User: The target is the fructose-specific IIA component of the PTS system from Liquorilactobacillus.

Target sequence: MKLESLENFLDKKTIIVNLAANTKDEVIKELAKRFYDEGYINSIDEFVAAVYEREKEGVTGIGNHVAIPHGKSSTVRENGVSIAILNHEIEWESLDDTGAKVVVLFDVGDGSNGSKEHLKMLSIFARKLGKKKVINSLLKAKTVDDVIDAFRD

Starting minibinder: MTEEERIVFRALKGLIPWLKRQLRLRYREKLRKGGSSKSKKKAKKFYKKLKKKLDGYEAIEEDDDVDVDELLENLVSLEFPIDSIESMF

Structure prediction before any mutation:
């Protein structure tokens, strides 16, 4: 059995701190652009559409100022994570009364590489994001390395 | 359940309607591609088997005696079959 570590899923180039965004759409597009620039996806528009298809099936805000959206699409070349720490909370449909200030966006392929580790990756992040200490560290993050450190526990 | 496990449970539960949609789309594509009557019957039986499993997991509630790691492993085991139904038969 291989040890699964959060560091295997984190890429500094797809992490944004202090993002000035006012809407869910702006955040999703910024994170999708990071995926695109780093080769995780081949089409921003196709990927963003897939994210909204998931959003139709239920809320992605898990509470405590955190959202974990994802998109499954043939445009995905490599499964990964793109993270934004926003400079202020925005409206996001959630399990509690909070919106989103930490957004963890997953890209999921739909071919031979598509489903490997997706749900395991989601569960690892969700477990960490259920800890208030981790959320508090993320909310205080000033650098990408601060975000990495918050997950390292 | 711990608080961390509850968050994971809720995240997994939120994914089940989406997994059911992925299964439907893949199955519809299998039917669109055509094939023998025998191939389509096998695909329909497989689709119904996967849908029944997903319906069962969707019915689990937070106040049930839930093993969240087991639920995760069960859902992980369904990802490849769901993605593959289009090409399997």
């Amino acid at each position: 059995m291989k040890l699964e570590s959060l560091e295997n899923f984190l890429d500094k180039k797809t992490i944004i701190v202090n993002l000035a965004a006012n809407t869910k759409d702006e955040v999703i597009k910024e994170l999708a652009k990071r995926f695109y620039d780093e080769g995780y996806i081949n089409s921003i528009d196709e990927f963003v559409a897939a994210v909204y298809e998931r959003e139709k099936e239920g809320v992605t805000g898990i509470g405590n100022h955190v959202a974990i959206p994802h998109g499954k699409s043939s445009t995905v070349r490599e499964n990964g994570v793109s993270i934004a720490i926003l400079n202020h909370e925005i409206e996001w449909e959630s399990l509690d009364d909070t919106g989103a200030k930490v957004v963890v966006l997953f890209d999921v392929g739909d071919g031979s590489n598509g489903s490997k580790e997706h749900l395991k990756m989601l569960s690892i992040f969700a477990r960490k994001l259920g800890k208030k200490k981790v959320i508090n560290s993320l909310l205080k993050a000033k650098t990408v390395d601060d975000v990495i450190d918050a997950f390292r526990d | 359940m711990t608080e961390e496990e509850r968050i994971v449970f809720r995240a997994l539960k939120g994914l089940i309607p989406w997994l059911k949609r992925q299964l439907r789309l893949r199955y519809r594509e299998k039917l669109r591609k055509g094939g023998s009557s025998k191939s389509k019957k096998k695909a329909k039986k497989f689709y119904k088997k996967l849908k029944k499993k997903l319906d069962g997991y969707e019915a689990i509630e937070e106040d049930d005696d839930v093993d969240v790691d087991e639920l995760l492993e069960n859902l992980v085991s369904l990802e490849f079959p769901i993605d593959s139904i289009e090409s399997m038969f």

Model: All structures and binding outcomes here are computed predictions, not experimental measurements.

User: The first mutant changes the binder's I to R at position 7 and V to I at position 8, in helix 1. I7 rests on the target's A126 and G130, and V8 on its S123, A126 and R127. Summarise the consequence for binding.

Model: Predicted binding is greatly reduced. The mutant cannot be placed reliably on the target, so its contacts are unknown. A charge at 7 or extra bulk at 8 may fit poorly against these mostly small target residues, but the effects cannot be separated. The starting design remains the parent sequence.

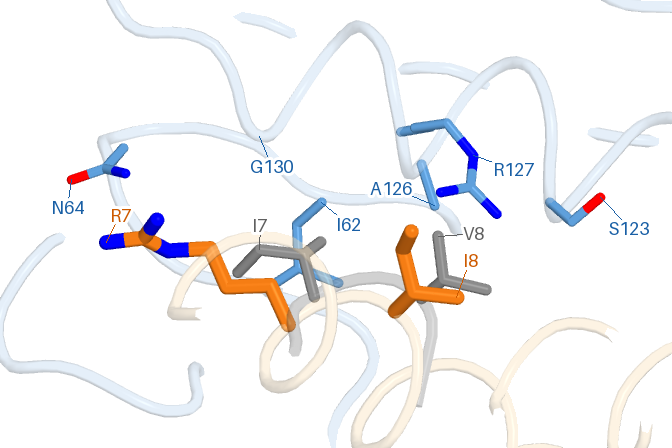
I to R at position 7 and V to I at position 8, overlaid on the parent's pose near target S123, A126, R127 and G130, with old side chains gray, new ones orange and target residues blue. Here and below, any dashes link polar atoms that lie close in one sampled model; some don't hold up in repeat predictions, and the text doesn't count them.

User: Binder W18, in helix 1, lies against target R54, E57, H70, K72 and H118. Does W to D at position 18 gain or lose affinity?

Model: It loses predicted affinity and is dropped. No dependable bound arrangement emerges. Aspartate is probably too small to cover this patch, and target E57 may repel it.

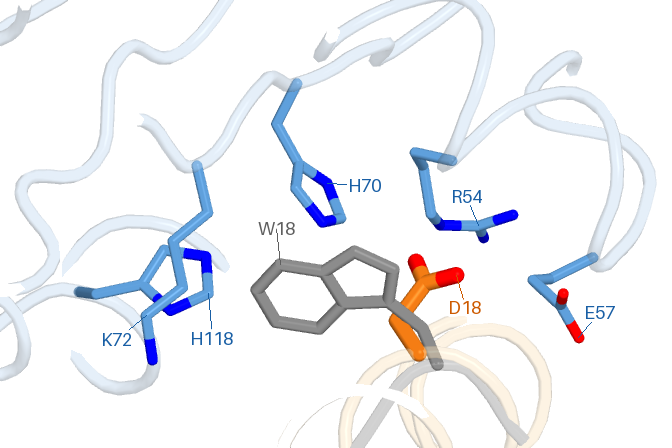
W to D at position 18, overlaid on the parent's pose beside target R54, E57, H70, K72 and H118.

User: Binder F80, in helix 3, has no consistent target contact. How does F to Y at position 80 alter the interaction?

Model: The modelled interaction is enhanced. Y80 meets target K116, and binder E73 gains a salt bridge to target K120. The added hydroxyl may suit this polar edge better than a bare ring. Y80 enters the parent sequence.

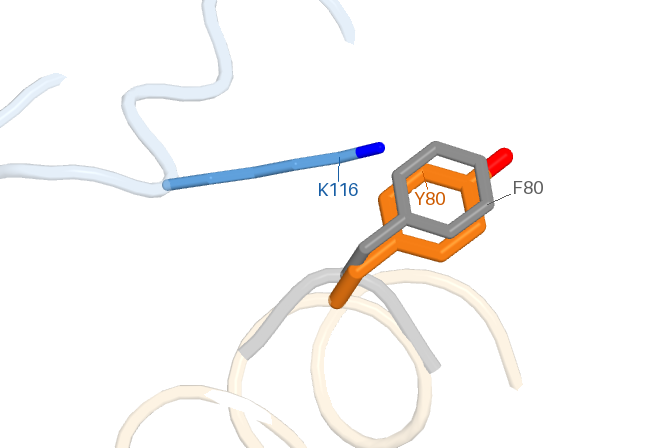
F to Y at position 80, with target K116.

User: Binder L15, in helix 1, touches target R54, H70 and L122. Would L to E at position 15 tighten or loosen the grip?

Model: Tighten it, by prediction. E15 forms a salt bridge with target R54, hydrogen bonds to H70 and H118, and lies against L119 and L122. Glutamate seems to satisfy polar partners that leucine cannot, outweighing the lost salt bridge from binder R26 to target D110. The substitution is kept.

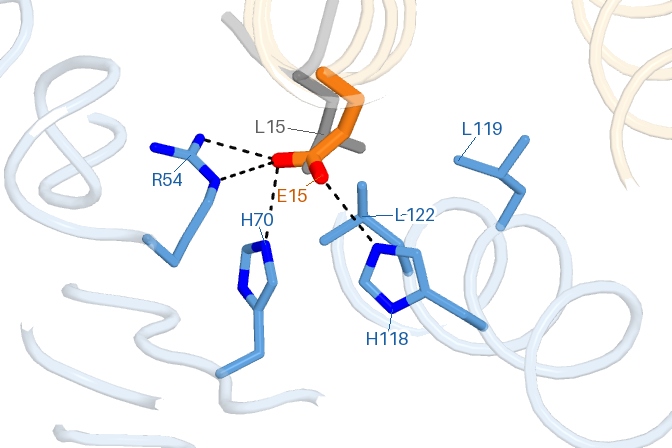
L to E at position 15, among target R54, H70, H118, L119 and L122.

User: Binder W18 now touches target R54, E57, K72 and H118, while binder E79, in helix 3, touches target L119. Any binding penalty from W to F at position 18 with E to A at position 79?

Model: None; the prediction is a large bonus. F18 sits against target R54, E57, H70 and K72, and A79 against S115 and K116. Binder E4, V76 and D83 gain contacts with target G130, K116 and S112, respectively. Smaller side chains may let the helices settle closer, though neither substitution can be credited alone. Both join the parent sequence.

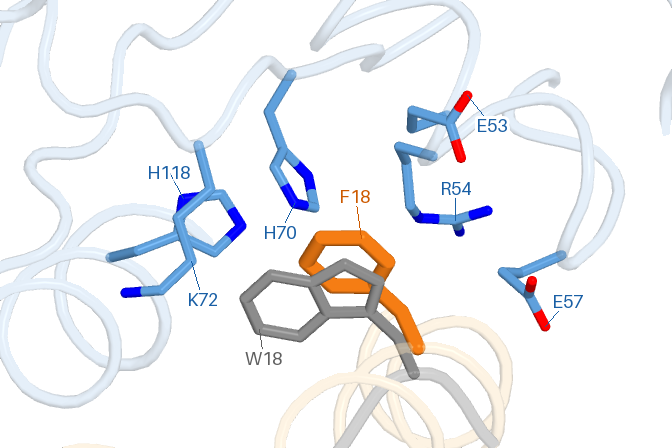
W to F at position 18, with target R54, E57, H70, K72 and H118.

User: Binder E4, early in helix 1, touches target G130 and K131. Summarise the effect of E to K at position 4.

Model: Predicted binding is essentially unaltered. K4 lies near the like charge of target K131, but flexible side chains at the rim can probably avoid each other. The parent keeps E4.

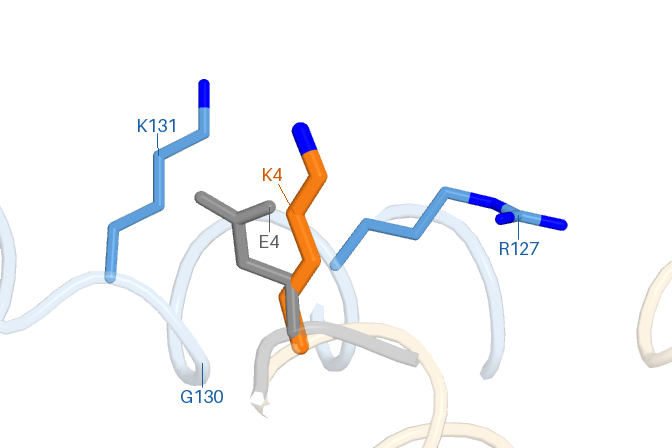
E to K at position 4, near target R127, G130 and K131.

User: Binder V8 contacts target S123, A126 and R127, and binder Y80 now contacts target S112. Is affinity gained or lost with V to I at position 8 plus Y to F at position 80?

Model: Much of the predicted affinity is lost. I8 retains target A126 and R127 but not S123, while F80 still meets S112. Binder E4 also loses target G130, and binder I7 loses A126. Isoleucine may wedge helix 1 away, and removing the hydroxyl reverses an earlier gain, so either could contribute. Neither is kept.

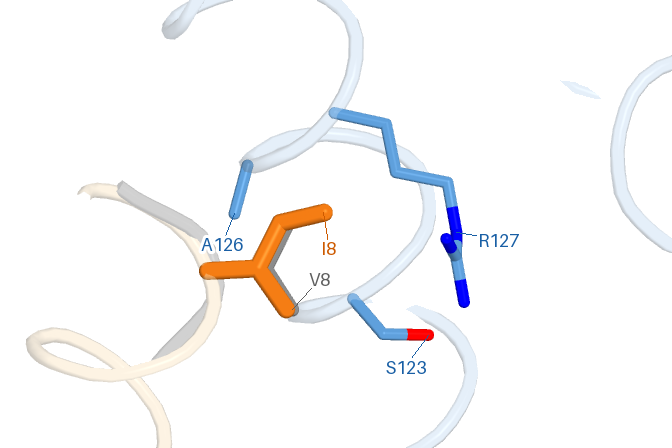
V to I at position 8, beside target S123, A126 and R127.

User: Binder F18 covers target R54, E57, H70 and K72. State how F to H at position 18 alters the interaction.

Model: The computed interaction is sharply diminished. H18 touches target R54 and hydrogen bonds to E57, but gives up H70 and K72. A smaller, polar ring apparently cannot replace the broad nonpolar face, so F18 stays.

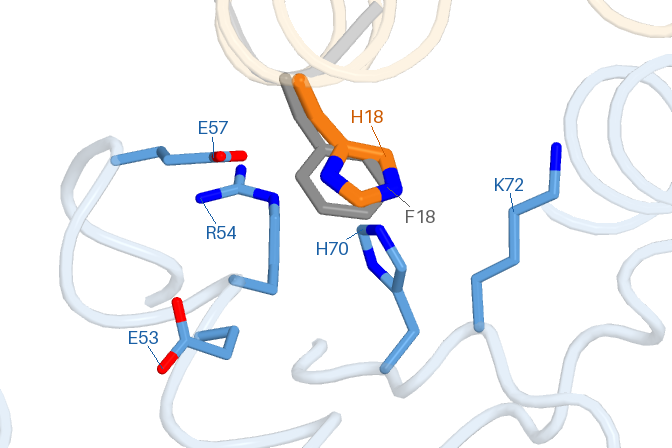
F to H at position 18, with target R54, E57, H70 and K72.

User: Would E to W at position 4, where the binder meets target G130 and K131, tighten or loosen the grip?

Model: Neither is expected. W4 keeps those neighbours and adds target R127, which suggests that extra contact at this rim is worth little. The parent sequence is unchanged.

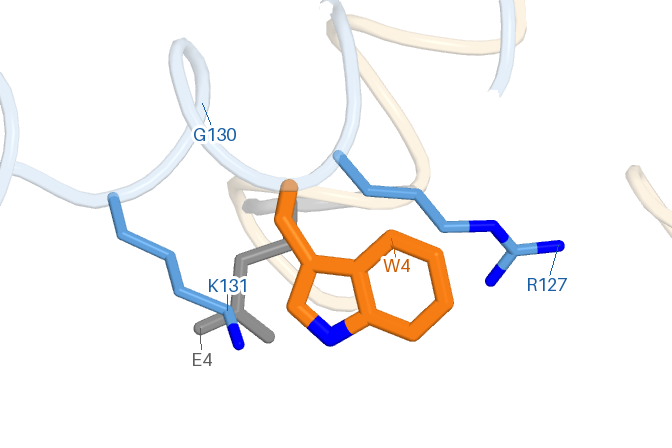
E to W at position 4, near target R127, G130 and K131.

User: Binder E3, in helix 1, only grazes target G130, and binder L75, in helix 3, grazes target L119. Any penalty from E to L at position 3 with L to Q at position 75?

Model: Yes, a heavy predicted penalty. Both new residues remain marginal to the interface, and target H70 now rests against binder E15 instead of F18. These contacts hardly explain the loss. The binder's own fold may suffer, but neither substitution is isolated, and both are discarded.

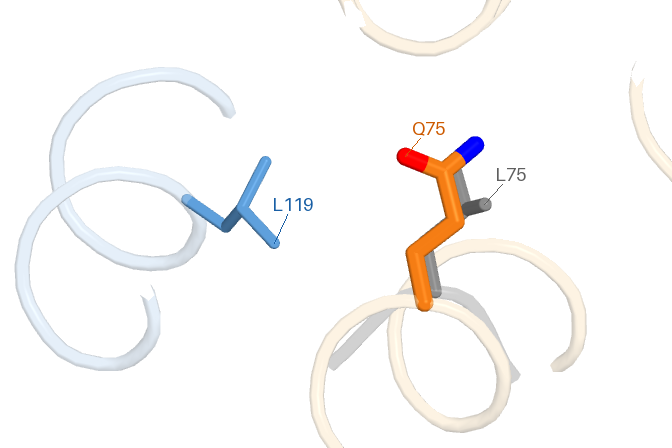
L to Q at position 75, with target L119.

User: Binder R10, in helix 1, leans on target L95, and binder F18 on target R54, E57, H70 and K72. Summarise the consequence of R to W at position 10 with F to H at position 18.

Model: Reduced binding is predicted. W10 still meets target L95, while H18 touches R54 and hydrogen bonds to E57, again without H70 and K72. The loss is milder than with H18 alone, so W10 may compensate in part, but neither is carried forward.

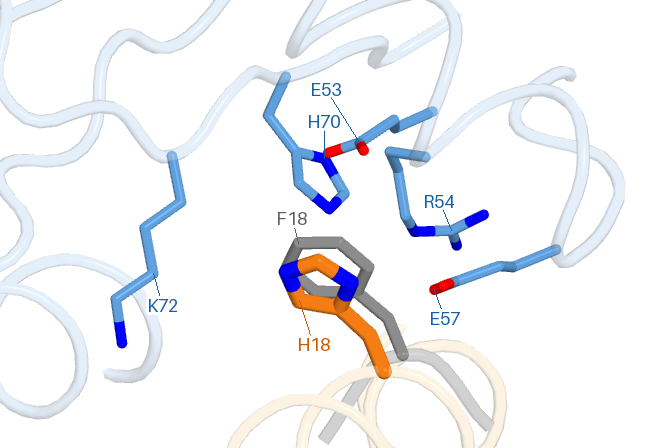
F to H at position 18, among target E53, R54, E57, H70 and K72.

User: Binder L19, in helix 1, just brushes target S115 and L119. Does L to I at position 19 gain or lose affinity?

Model: It loses affinity in the prediction. I19 brushes only target L119, and binder E4, E15 and F18 lose target G130, L119 and H70, respectively. Branching close to the backbone may shift the helix and its contacts. L19 stays.

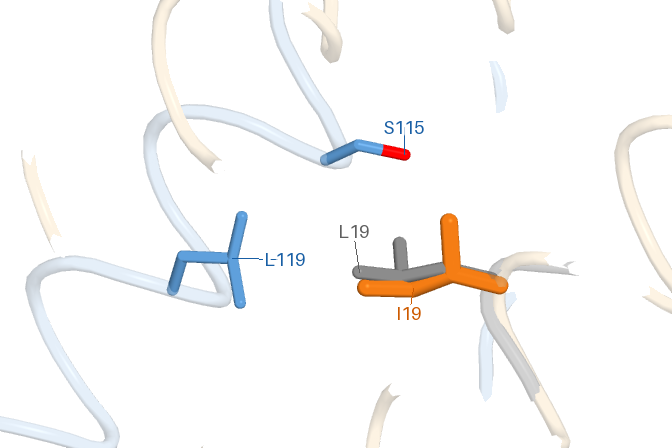
L to I at position 19, near target S115 and L119.

User: Binder A79 sits against target S115 and K116. How does A to N at position 79 alter the interaction?

Model: The predicted interaction is greatly diminished. N79 adds contact with target S112, but binder D83 loses its hydrogen bonds to target S115, including that to the backbone. The larger side chain probably crowds a close fit, so the parent retains A79.

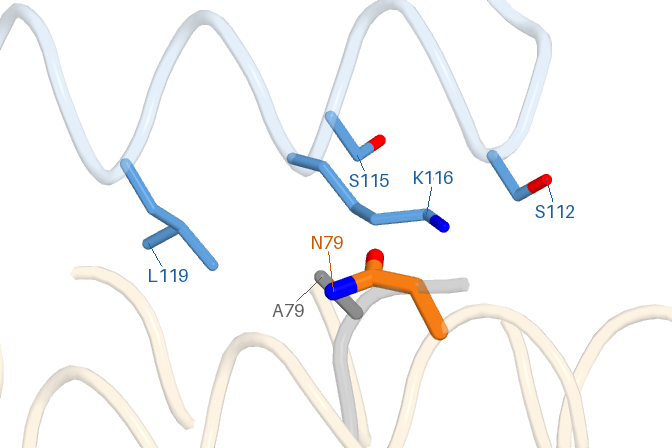
A to N at position 79, with target S112, S115, K116 and L119.

User: Binder P17, in helix 1, scarcely reaches target E57. Would P to A at position 17 tighten or loosen the grip?

Model: Loosen it, as modelled. A17 is equally peripheral. Binder I7 gains target I62, but binder F18 loses target E57 and H70. Although alanine usually favors helices, proline may shape this one in a way that positions F18. P17 remains.

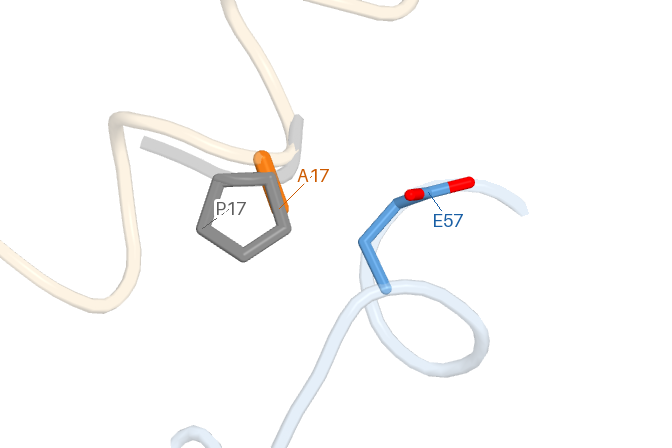
P to A at position 17, beside target E57.

User: Binder I7 rests on target A126 and G130. Any binding penalty from I to M at position 7?

Model: None; a bonus is predicted. M7 keeps those contacts and reaches target I62 and L129, while binder E4 trades target G130 for R127. A longer, flexible, uncharged side chain seems to fill this hydrophobic patch better. M7 joins the parent sequence.

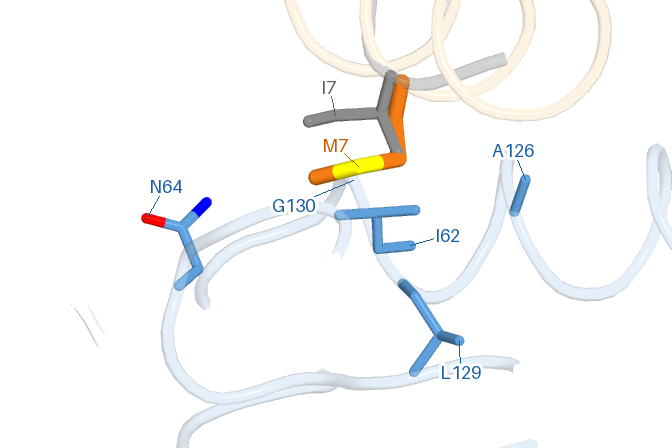
I to M at position 7, among target I62, A126, L129 and G130.

User: Binder E15 makes a salt bridge with target R54, hydrogen bonds to H70 and touches L119 and L122. Summarise the effect of E to Y at position 15.

Model: Computed binding is much reduced. Y15 touches target H70, L119 and L122 and hydrogen bonds to H118, but the R54 salt bridge and H70 hydrogen bond disappear. Binder M7 and F18 also lose target A126 and E57, respectively. Lost charge and added bulk probably both matter, and E15 stays.

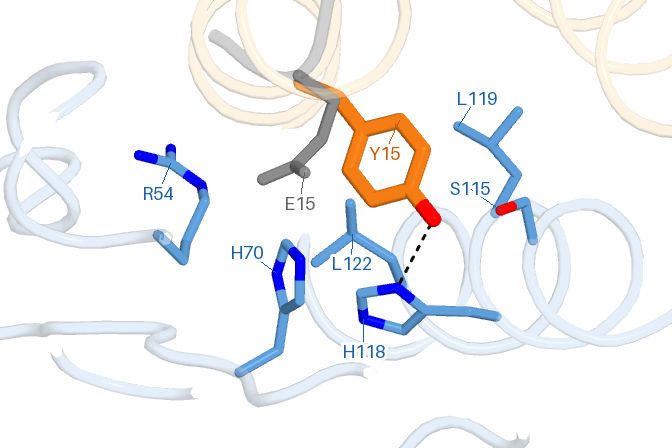
E to Y at position 15, with target R54, H70, H118, L119 and L122.

User: Binder D69, in helix 3, forms a salt bridge with target R127. Does D to E at position 69 gain or lose affinity?

Model: Neither; predicted affinity is roughly conserved. E69 keeps the bridge, although binder L72 loses target L119. The charge seems to work at either length. The parent keeps D69.

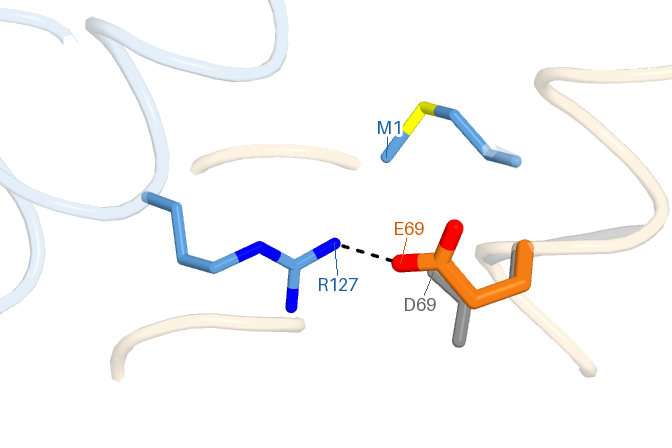
D to E at position 69, with target M1 and R127.

User: Which design is best overall, and what does this target want from a binder?

Model: The best carries I to M at position 7, L to E at 15, W to F at 18, E to A at 79 and F to Y at 80. It is predicted to bind far better than the starting design, with a confidently modelled interface.

Final sequence: MTEEERMVFRALKGEIPFLKRQLRLRYREKLRKGGSSKSKKKAKKFYKKLKKKLDGYEAIEEDDDVDVDELLENLVSLAYPIDSIESMF

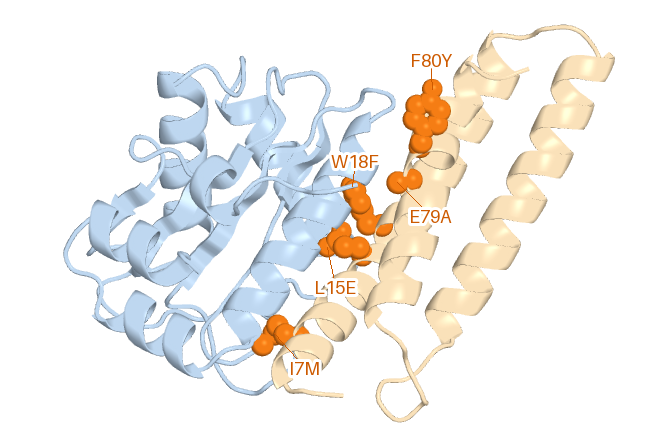
The final complex, with the target pale blue, the binder pale orange and side chains that differ from the start as orange spheres.

The predictions favor an interface carried by binder helices 1 and 3. On helix 1, they favor a flexible hydrophobic residue at 7 reaching target I62 and L129, glutamate at 15 pairing with target R54 and H70, and a nonpolar aromatic ring at 18 spanning target R54, E57, H70 and K72. On helix 3, they favor tyrosine at 80 and a small residue at 79, which appears to let binder D83 hydrogen bond to target S115.

Binder position 4 tolerates quite different side chains, and either acid serves at 69. Predicted binding suffers with tyrosine at 15, aspartate or histidine at 18, and asparagine at 79. P17 and L19 are worth preserving despite their faint contacts. Arginine at 7, isoleucine at 8, leucine at 3 and glutamine at 75 also warrant caution, although their predicted losses come only from paired substitutions.